Nanobody variants against a transposase zinc-ribbon domain-containing protein

Our target is a transposase zinc-ribbon domain-containing protein from Desulfovibrionaceae: MWGSSSWKRSAQTTIPCKECKKPLTVKRSCQHVYMECSHCGKKSDIAAYLREMDDALEAFMEGVYCDRV

Our starting binder is this nanobody, numbered sequentially along its chain: QVQLQESGGGLVQPGGSLRLSCAASGFTLSDYIMSWVRQAPGEGREWVSDILGKKSLRFYADSVKGRFTIARDNVKNTLYLLMDSLKSDDTAVYYCARISYFSFPGATDRYAHWGQGTQVTVSS

Predicted starting complex, target first:
Amino acid sequence: MWGSSSWKRSAQTTIPCKECKKPLTVKRSCQHVYMECSHCGKKSDIAAYLREMDDALEAFMEGVYCDRV
Amino acid sequence: QVQLQESGGGLVQPGGSLRLSCAASGFTLSDYIMSWVRQAPGEGREWVSDILGKKSLRFYADSVKGRFTIARDNVKNTLYLLMDSLKSDDTAVYYCARISYFSFPGATDRYAHWGQGTQVTVSS
């Protein structure tokens, strides 16, 4: 099973999209963790938002590391 | 130009402590996920620890939890690995690495930039 049923594949953050300022969603695929703007459709690696990490992104990353092999 | 230079390795007895340093130039450490990775002779690479974000979110491999601490000094732009309660299994070359894209610690293309490594030897 790709992805664990015990952790979220996405979470809403408060981090604003650099284009439209709407809050970004963090998402996990099989091999990557990325930020997505649902308004603009733009996707960026979470490395581009390390300065802006909010509590939601931090909690999401804790889940990502707990699920690693 | 990105450069990473590890230092602080050496020979230590079991139960001993070491502090590894990784001096970074060409970029700001807090803008990236930074990692320690080790490789024992004849073995593949083993992830040790990551640090990320301005709040210094830290993660550790189970084999080192409670014994190792990752830290960074943003003024000196230097990454550290504080190693306590060292065991013979910790013998390896230790590398600091900058991650360009987030991937899981086991991913083969995770690490884009590496230092030269510093040898840690734990022997009785």

All structures and binding outcomes here are computed predictions, not measurements.

We begin with D50N in CDR2 and S100P in CDR3. The binder's Asp50 packs against and hydrogen-bonds to target Tyr65, while Ser100 grazes target Ala47. The predicted binding verdict: worsened, so the start remains our working design. No reliable pose emerges. Asparagine may weaken the hydrogen bond, or proline may distort the loop.

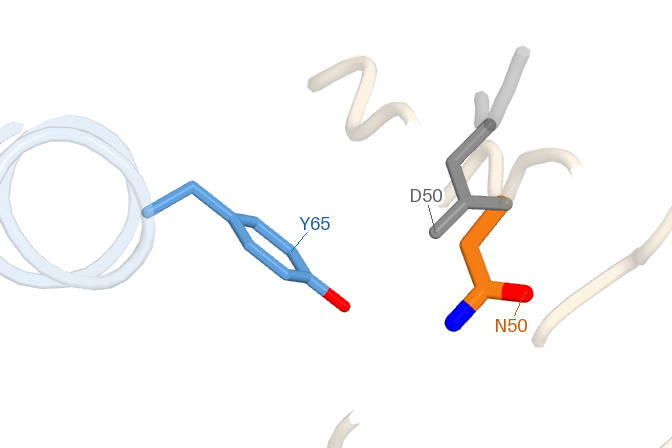
D50N beside target Tyr65, with the old side chain gray, the new one orange and the target blue. The close-ups each come from a single predicted structure, whose polar contacts are dashed; some don't hold up in repeat predictions, and the text doesn't count them.

Next is L52M in CDR2, where leucine rests against target Leu50 and Met53. This yields a binder predicted to grip more firmly, and we keep it. Met52 touches target Met53 and Tyr65, so its longer, flexible side chain probably spans this hydrophobic patch better.

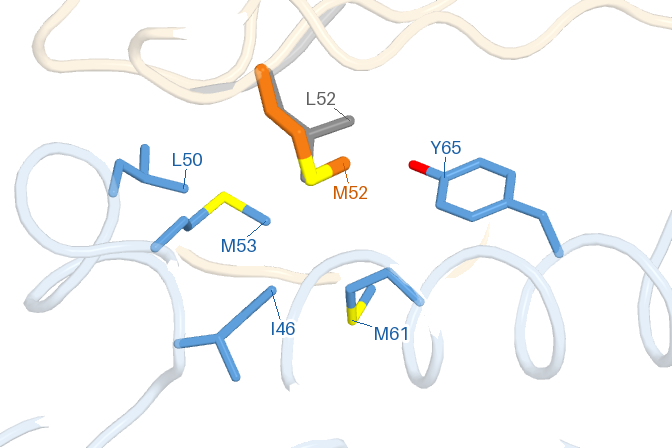
L52M among target Leu50, Met53, Met61 and Tyr65.

Consider G53I with F104Q. Gly53 in CDR2 skims target Leu50 and Met53, and Phe104 in CDR3 lies against target Gln31, Val64 and Arg68. Predicted binding worsens greatly, with no dependable pose. Crowding at position 53 or lost aromatic packing at 104 could be responsible.

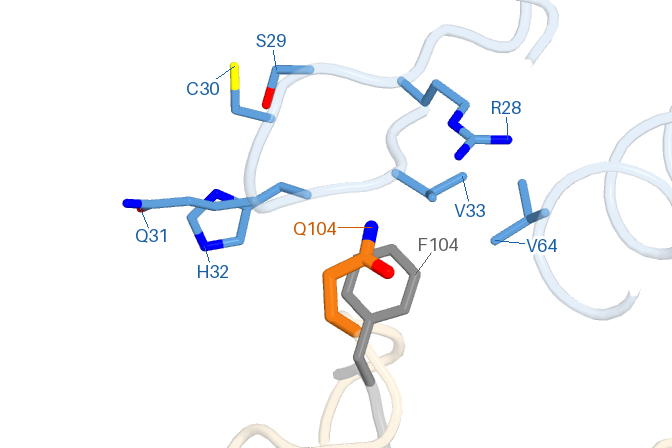
F104Q near target Arg28, Gln31 and Val64.

Now take F59M and Y101R. Phe59 in CDR2 covers target Met61, Glu62 and Tyr65, while Tyr101 in CDR3 meets target Asp45. The computed verdict on binding: worsened. Met59 keeps Glu62 and Tyr65 but loses Met61, and Arg101 lies against target His32. Thinner packing on the helix may matter, though we cannot separate the replacements.

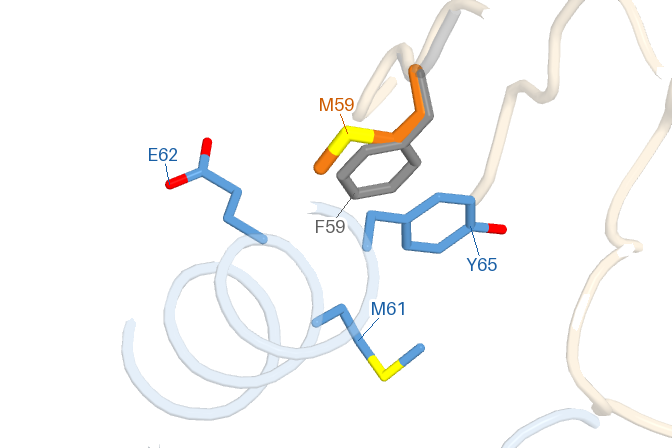
F59M beside target Met61, Glu62 and Tyr65.

M52N and K55H both alter CDR2. Met52 contacts target Met53 and Tyr65; Lys55 forms a salt bridge with target Asp55 and leans on Glu58. The resulting binder is predicted to grip far less firmly than the working design. Its pose is uncertain, but asparagine plausibly suits the hydrophobic patch poorly, and mostly neutral histidine would weaken the charge pairing.

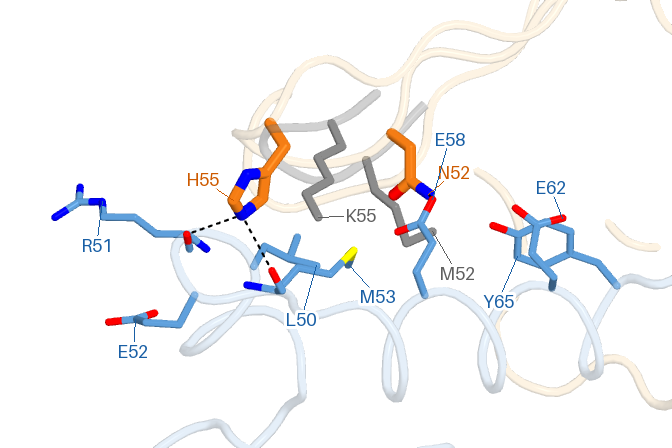
M52N and K55H near target Met53, Glu58 and Tyr65.

Consider K55R with Y101R, changing the lysine at target Asp55 and Glu58 and the tyrosine at target Asp45. Predicted binding improves, and both join the working design. Arg55 forms salt bridges with Asp55 and Glu58, and Arg101 forms one with Asp45. Arginine's broad charged tip probably suits these acids, although neither replacement can claim the gain alone.

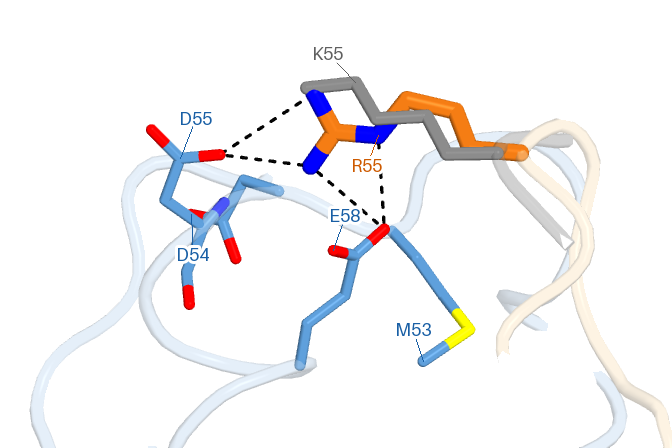
K55R beside target Asp55 and Glu58.

G53P replaces the glycine that lightly brushes target Leu50 and Met53. The predicted binding verdict: much worse. Pro53 packs against Leu50, and CDR3 gains contacts with target Gln31 and His32. However, binder Met52 loses target Met53 and Met61, and Phe59 also loses Met61. The rigid ring seems to unsettle the neighboring hydrophobic packing.

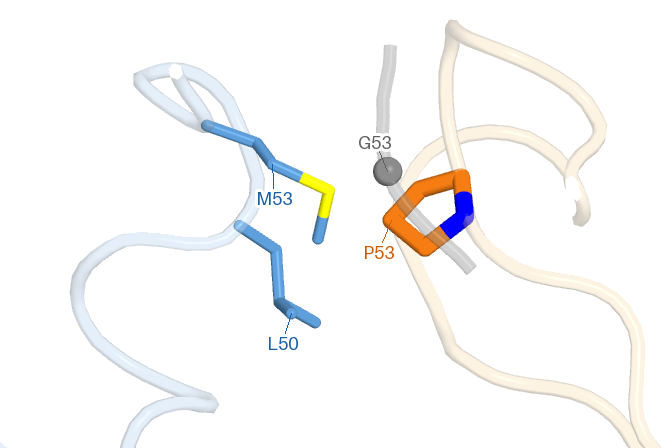
G53P beside target Leu50 and Met53.

G53S puts a small polar side chain at that same spot by target Leu50 and Met53. It yields a binder expected to hold far less firmly, with no trustworthy pose. Since even serine fares badly, the loop may need glycine's tiny size or its backbone freedom.

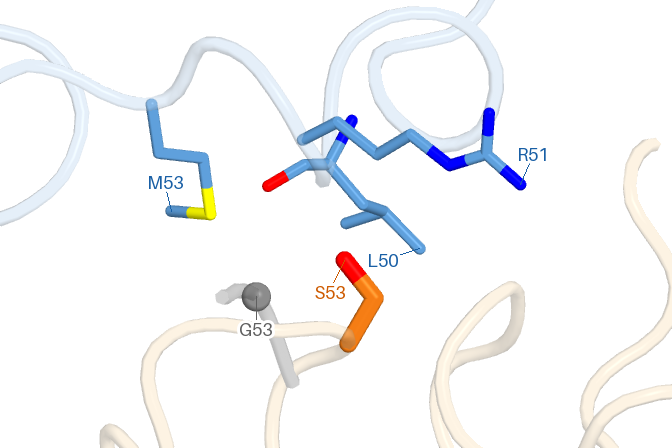
G53S laid onto the earlier design's pose, near target Leu50, Arg51 and Met53.

Consider D31N with M52I. Asp31 in CDR1 makes a salt bridge with target Arg51, while Met52 now touches target Met53, Met61 and Tyr65. Modelled binding worsens sharply. Asn31 hydrogen-bonds to Arg51, Ile52 retains only Tyr65, and binder Phe59 loses Met61, although Arg55 gains contacts with target Met53 and Asp54. Branched isoleucine may lack methionine's reach.

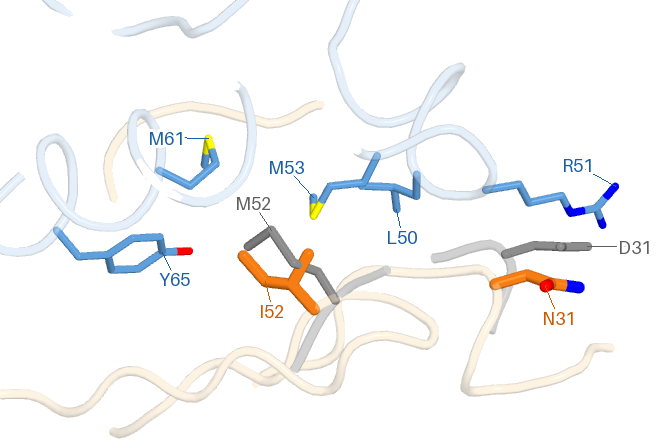
M52I and D31N near target Arg51, Met53, Met61 and Tyr65.

D31I and Y32L change that same aspartate, paired with target Arg51, and a CDR1 tyrosine that grazes target Leu50. The computed binding verdict: worsened. Ile31 rests on Arg51, and Leu32 still grazes Leu50. CDR2 gains contacts with target Arg51 and Met53, while binder Arg101 loses its packing against target Asp45. These mixed changes offer no clear explanation.

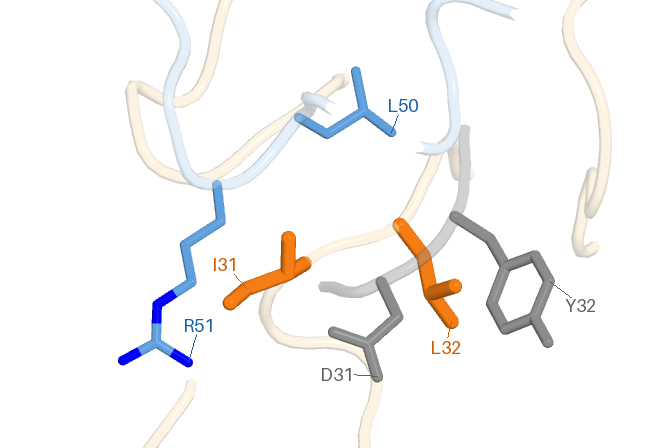
D31I and Y32L beside target Leu50 and Arg51.

With K54P and S100D, we change two peripheral residues: Lys54 in CDR2 skims target Leu50 and Arg51, and Ser100 skims target Ala47. This variant is predicted to grip more firmly and becomes the working design. Pro54 packs against Arg51, Asp100 hardly reaches Ala47, and binder Pro105 gains target Val69. Proline may steady CDR2 here, but its effect is not isolated.

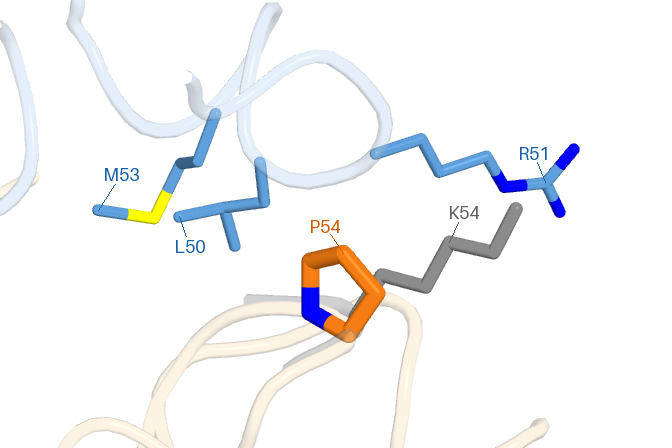
K54P near target Leu50, Arg51 and Met53.

Consider Y32F, which removes the hydroxyl from the tyrosine brushing target Leu50. It tends to leave predicted binding alone, so we retain tyrosine. Phe32 makes the same faint contact, suggesting that the hydroxyl contributes little.

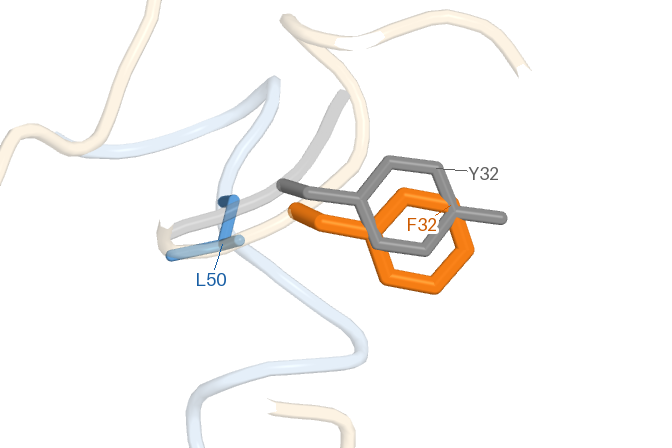
Y32F beside target Leu50.

D31G removes the side chain that pairs with target Arg51. The predicted binding verdict: about steady, and Asp31 stays. Gly31 only skims target Leu50 and Arg51, and binder Pro105 loses target Val69. Apparently the salt bridge is dispensable, perhaps because water competes for both charges.

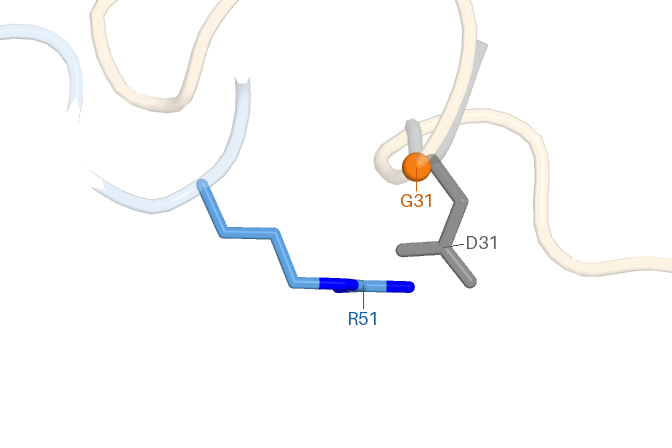
D31G beside target Arg51.

D100L makes the residue grazing target Ala47 hydrophobic. It yields a binder expected to grip about as firmly, and we keep Asp100. Leucine scarcely reaches Ala47 either, which probably explains why such different side chains serve equally well.

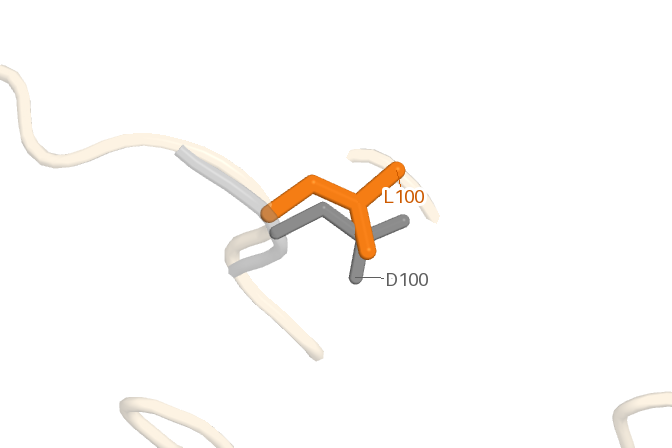
D100L, with no target residue close enough to draw.

Consider D31N alone, again at the salt bridge to target Arg51. Predicted binding hardly moves, and the working design stands. Asn31 makes a hydrogen bond to Arg51 instead. This points to M52I as the likelier cause of the earlier paired loss, although the binder has since changed elsewhere.

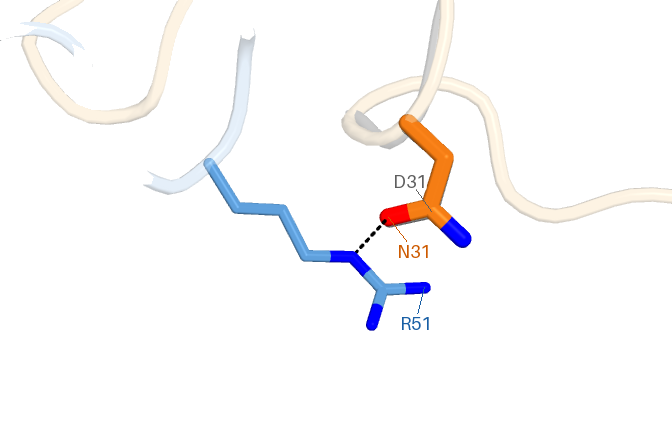
D31N beside target Arg51.

Now we combine Y32N and R55Y. Tyr32 brushes target Leu50, and Arg55 pairs with target Asp55 and Glu58. The modelled binding verdict: worsened. Asn32 keeps the faint contact, while Tyr55 merely skims target Leu50 and Arg51. The lost salt bridges are a likely cause, though removing the ring at 32 may contribute.

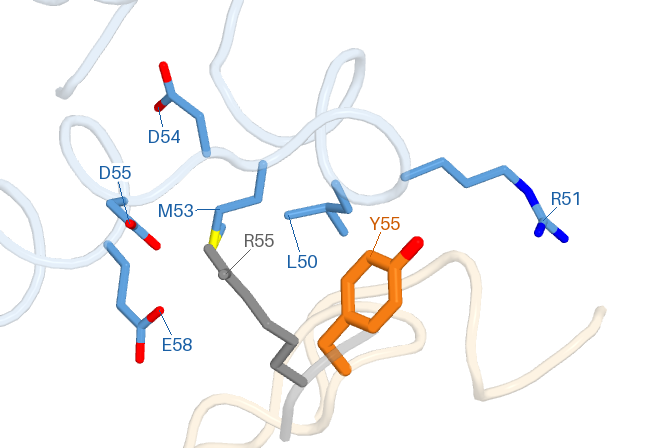
R55Y near target Leu50, Arg51, Asp55 and Glu58.

D31Y and R101K replace the aspartate paired with target Arg51 and the arginine that now simply rests against target Asp45. They yield a binder predicted to hold about as firmly, so neither is adopted. Tyr31 packs against and hydrogen-bonds to Arg51, Lys101 keeps Asp45, and binder Met52 gains target Leu50. The new contacts seem to substitute adequately for the old.

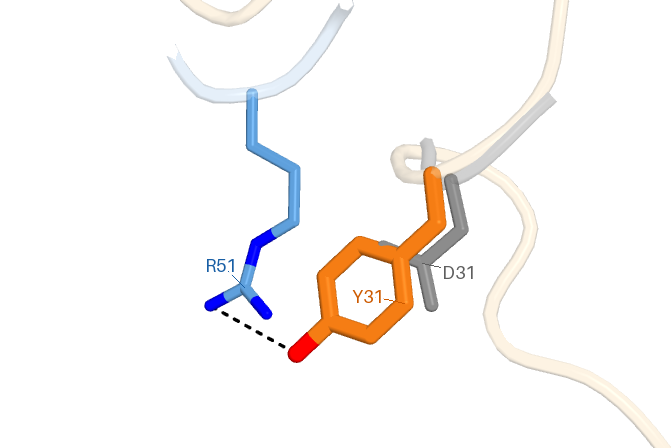
D31Y beside target Arg51.

Consider D50M with F102M. Asp50 hydrogen-bonds to target Tyr65. Phe102 in CDR3 nestles among target Val33, Ile46, Met61, Val64 and Tyr65, with a backbone hydrogen bond to Asp45. Predicted binding worsens greatly. Met50 finds no stable contact, and Met102 keeps only the backbone bond. Binder Trp47 and Met52 both lose Tyr65, and Met52 also loses target Met53. Together, the replacements appear to undo the center of the interface.

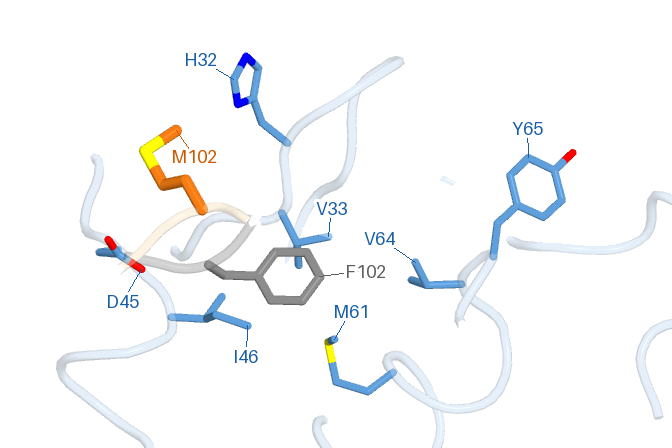
F102M among target Val33, Ile46, Met61, Val64 and Tyr65.

The best design overall therefore carries L52M, K54P, K55R, S100D and Y101R: QVQLQESGGGLVQPGGSLRLSCAASGFTLSDYIMSWVRQAPGEGREWVSDIMGPRSLRFYADSVKGRFTIARDNVKNTLYLLMDSLKSDDTAVYYCARIDRFSFPGATDRYAHWGQGTQVTVSS

Its predicted binding is far better than the start's, and its interface is modelled with moderate confidence.

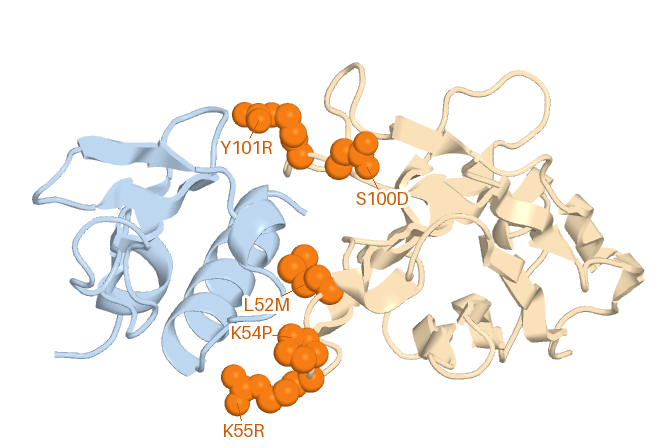
The final complex, with the target pale blue, the binder pale orange and side chains that differ from the start as orange spheres.

So what does this target want? The predictions favor hydrophobic coverage around its Met53, Met61, Val64 and Tyr65. On the binder, that means flexible methionine at 52 and aromatic rings at 59, 102 and 104, with Trp47 and the hydrogen-bonding Asp50 meeting target Tyr65. They also favor arginine at 55 facing target Asp55 and Glu58, and they accommodate proline at 54 and either arginine or lysine at 101. Of these preferences, only Met52 rests on a single replacement; the others come from paired changes or modelled contacts.

Binder position 31 accepts varied side chains, 100 takes aspartate or leucine, and 32 seems safest when aromatic. The predictions argue against stripping the central rings, removing the positive charge at 55, or putting a shorter polar or branched residue at 52. Most clearly, they favor leaving Gly53 alone, however little of the target it touches.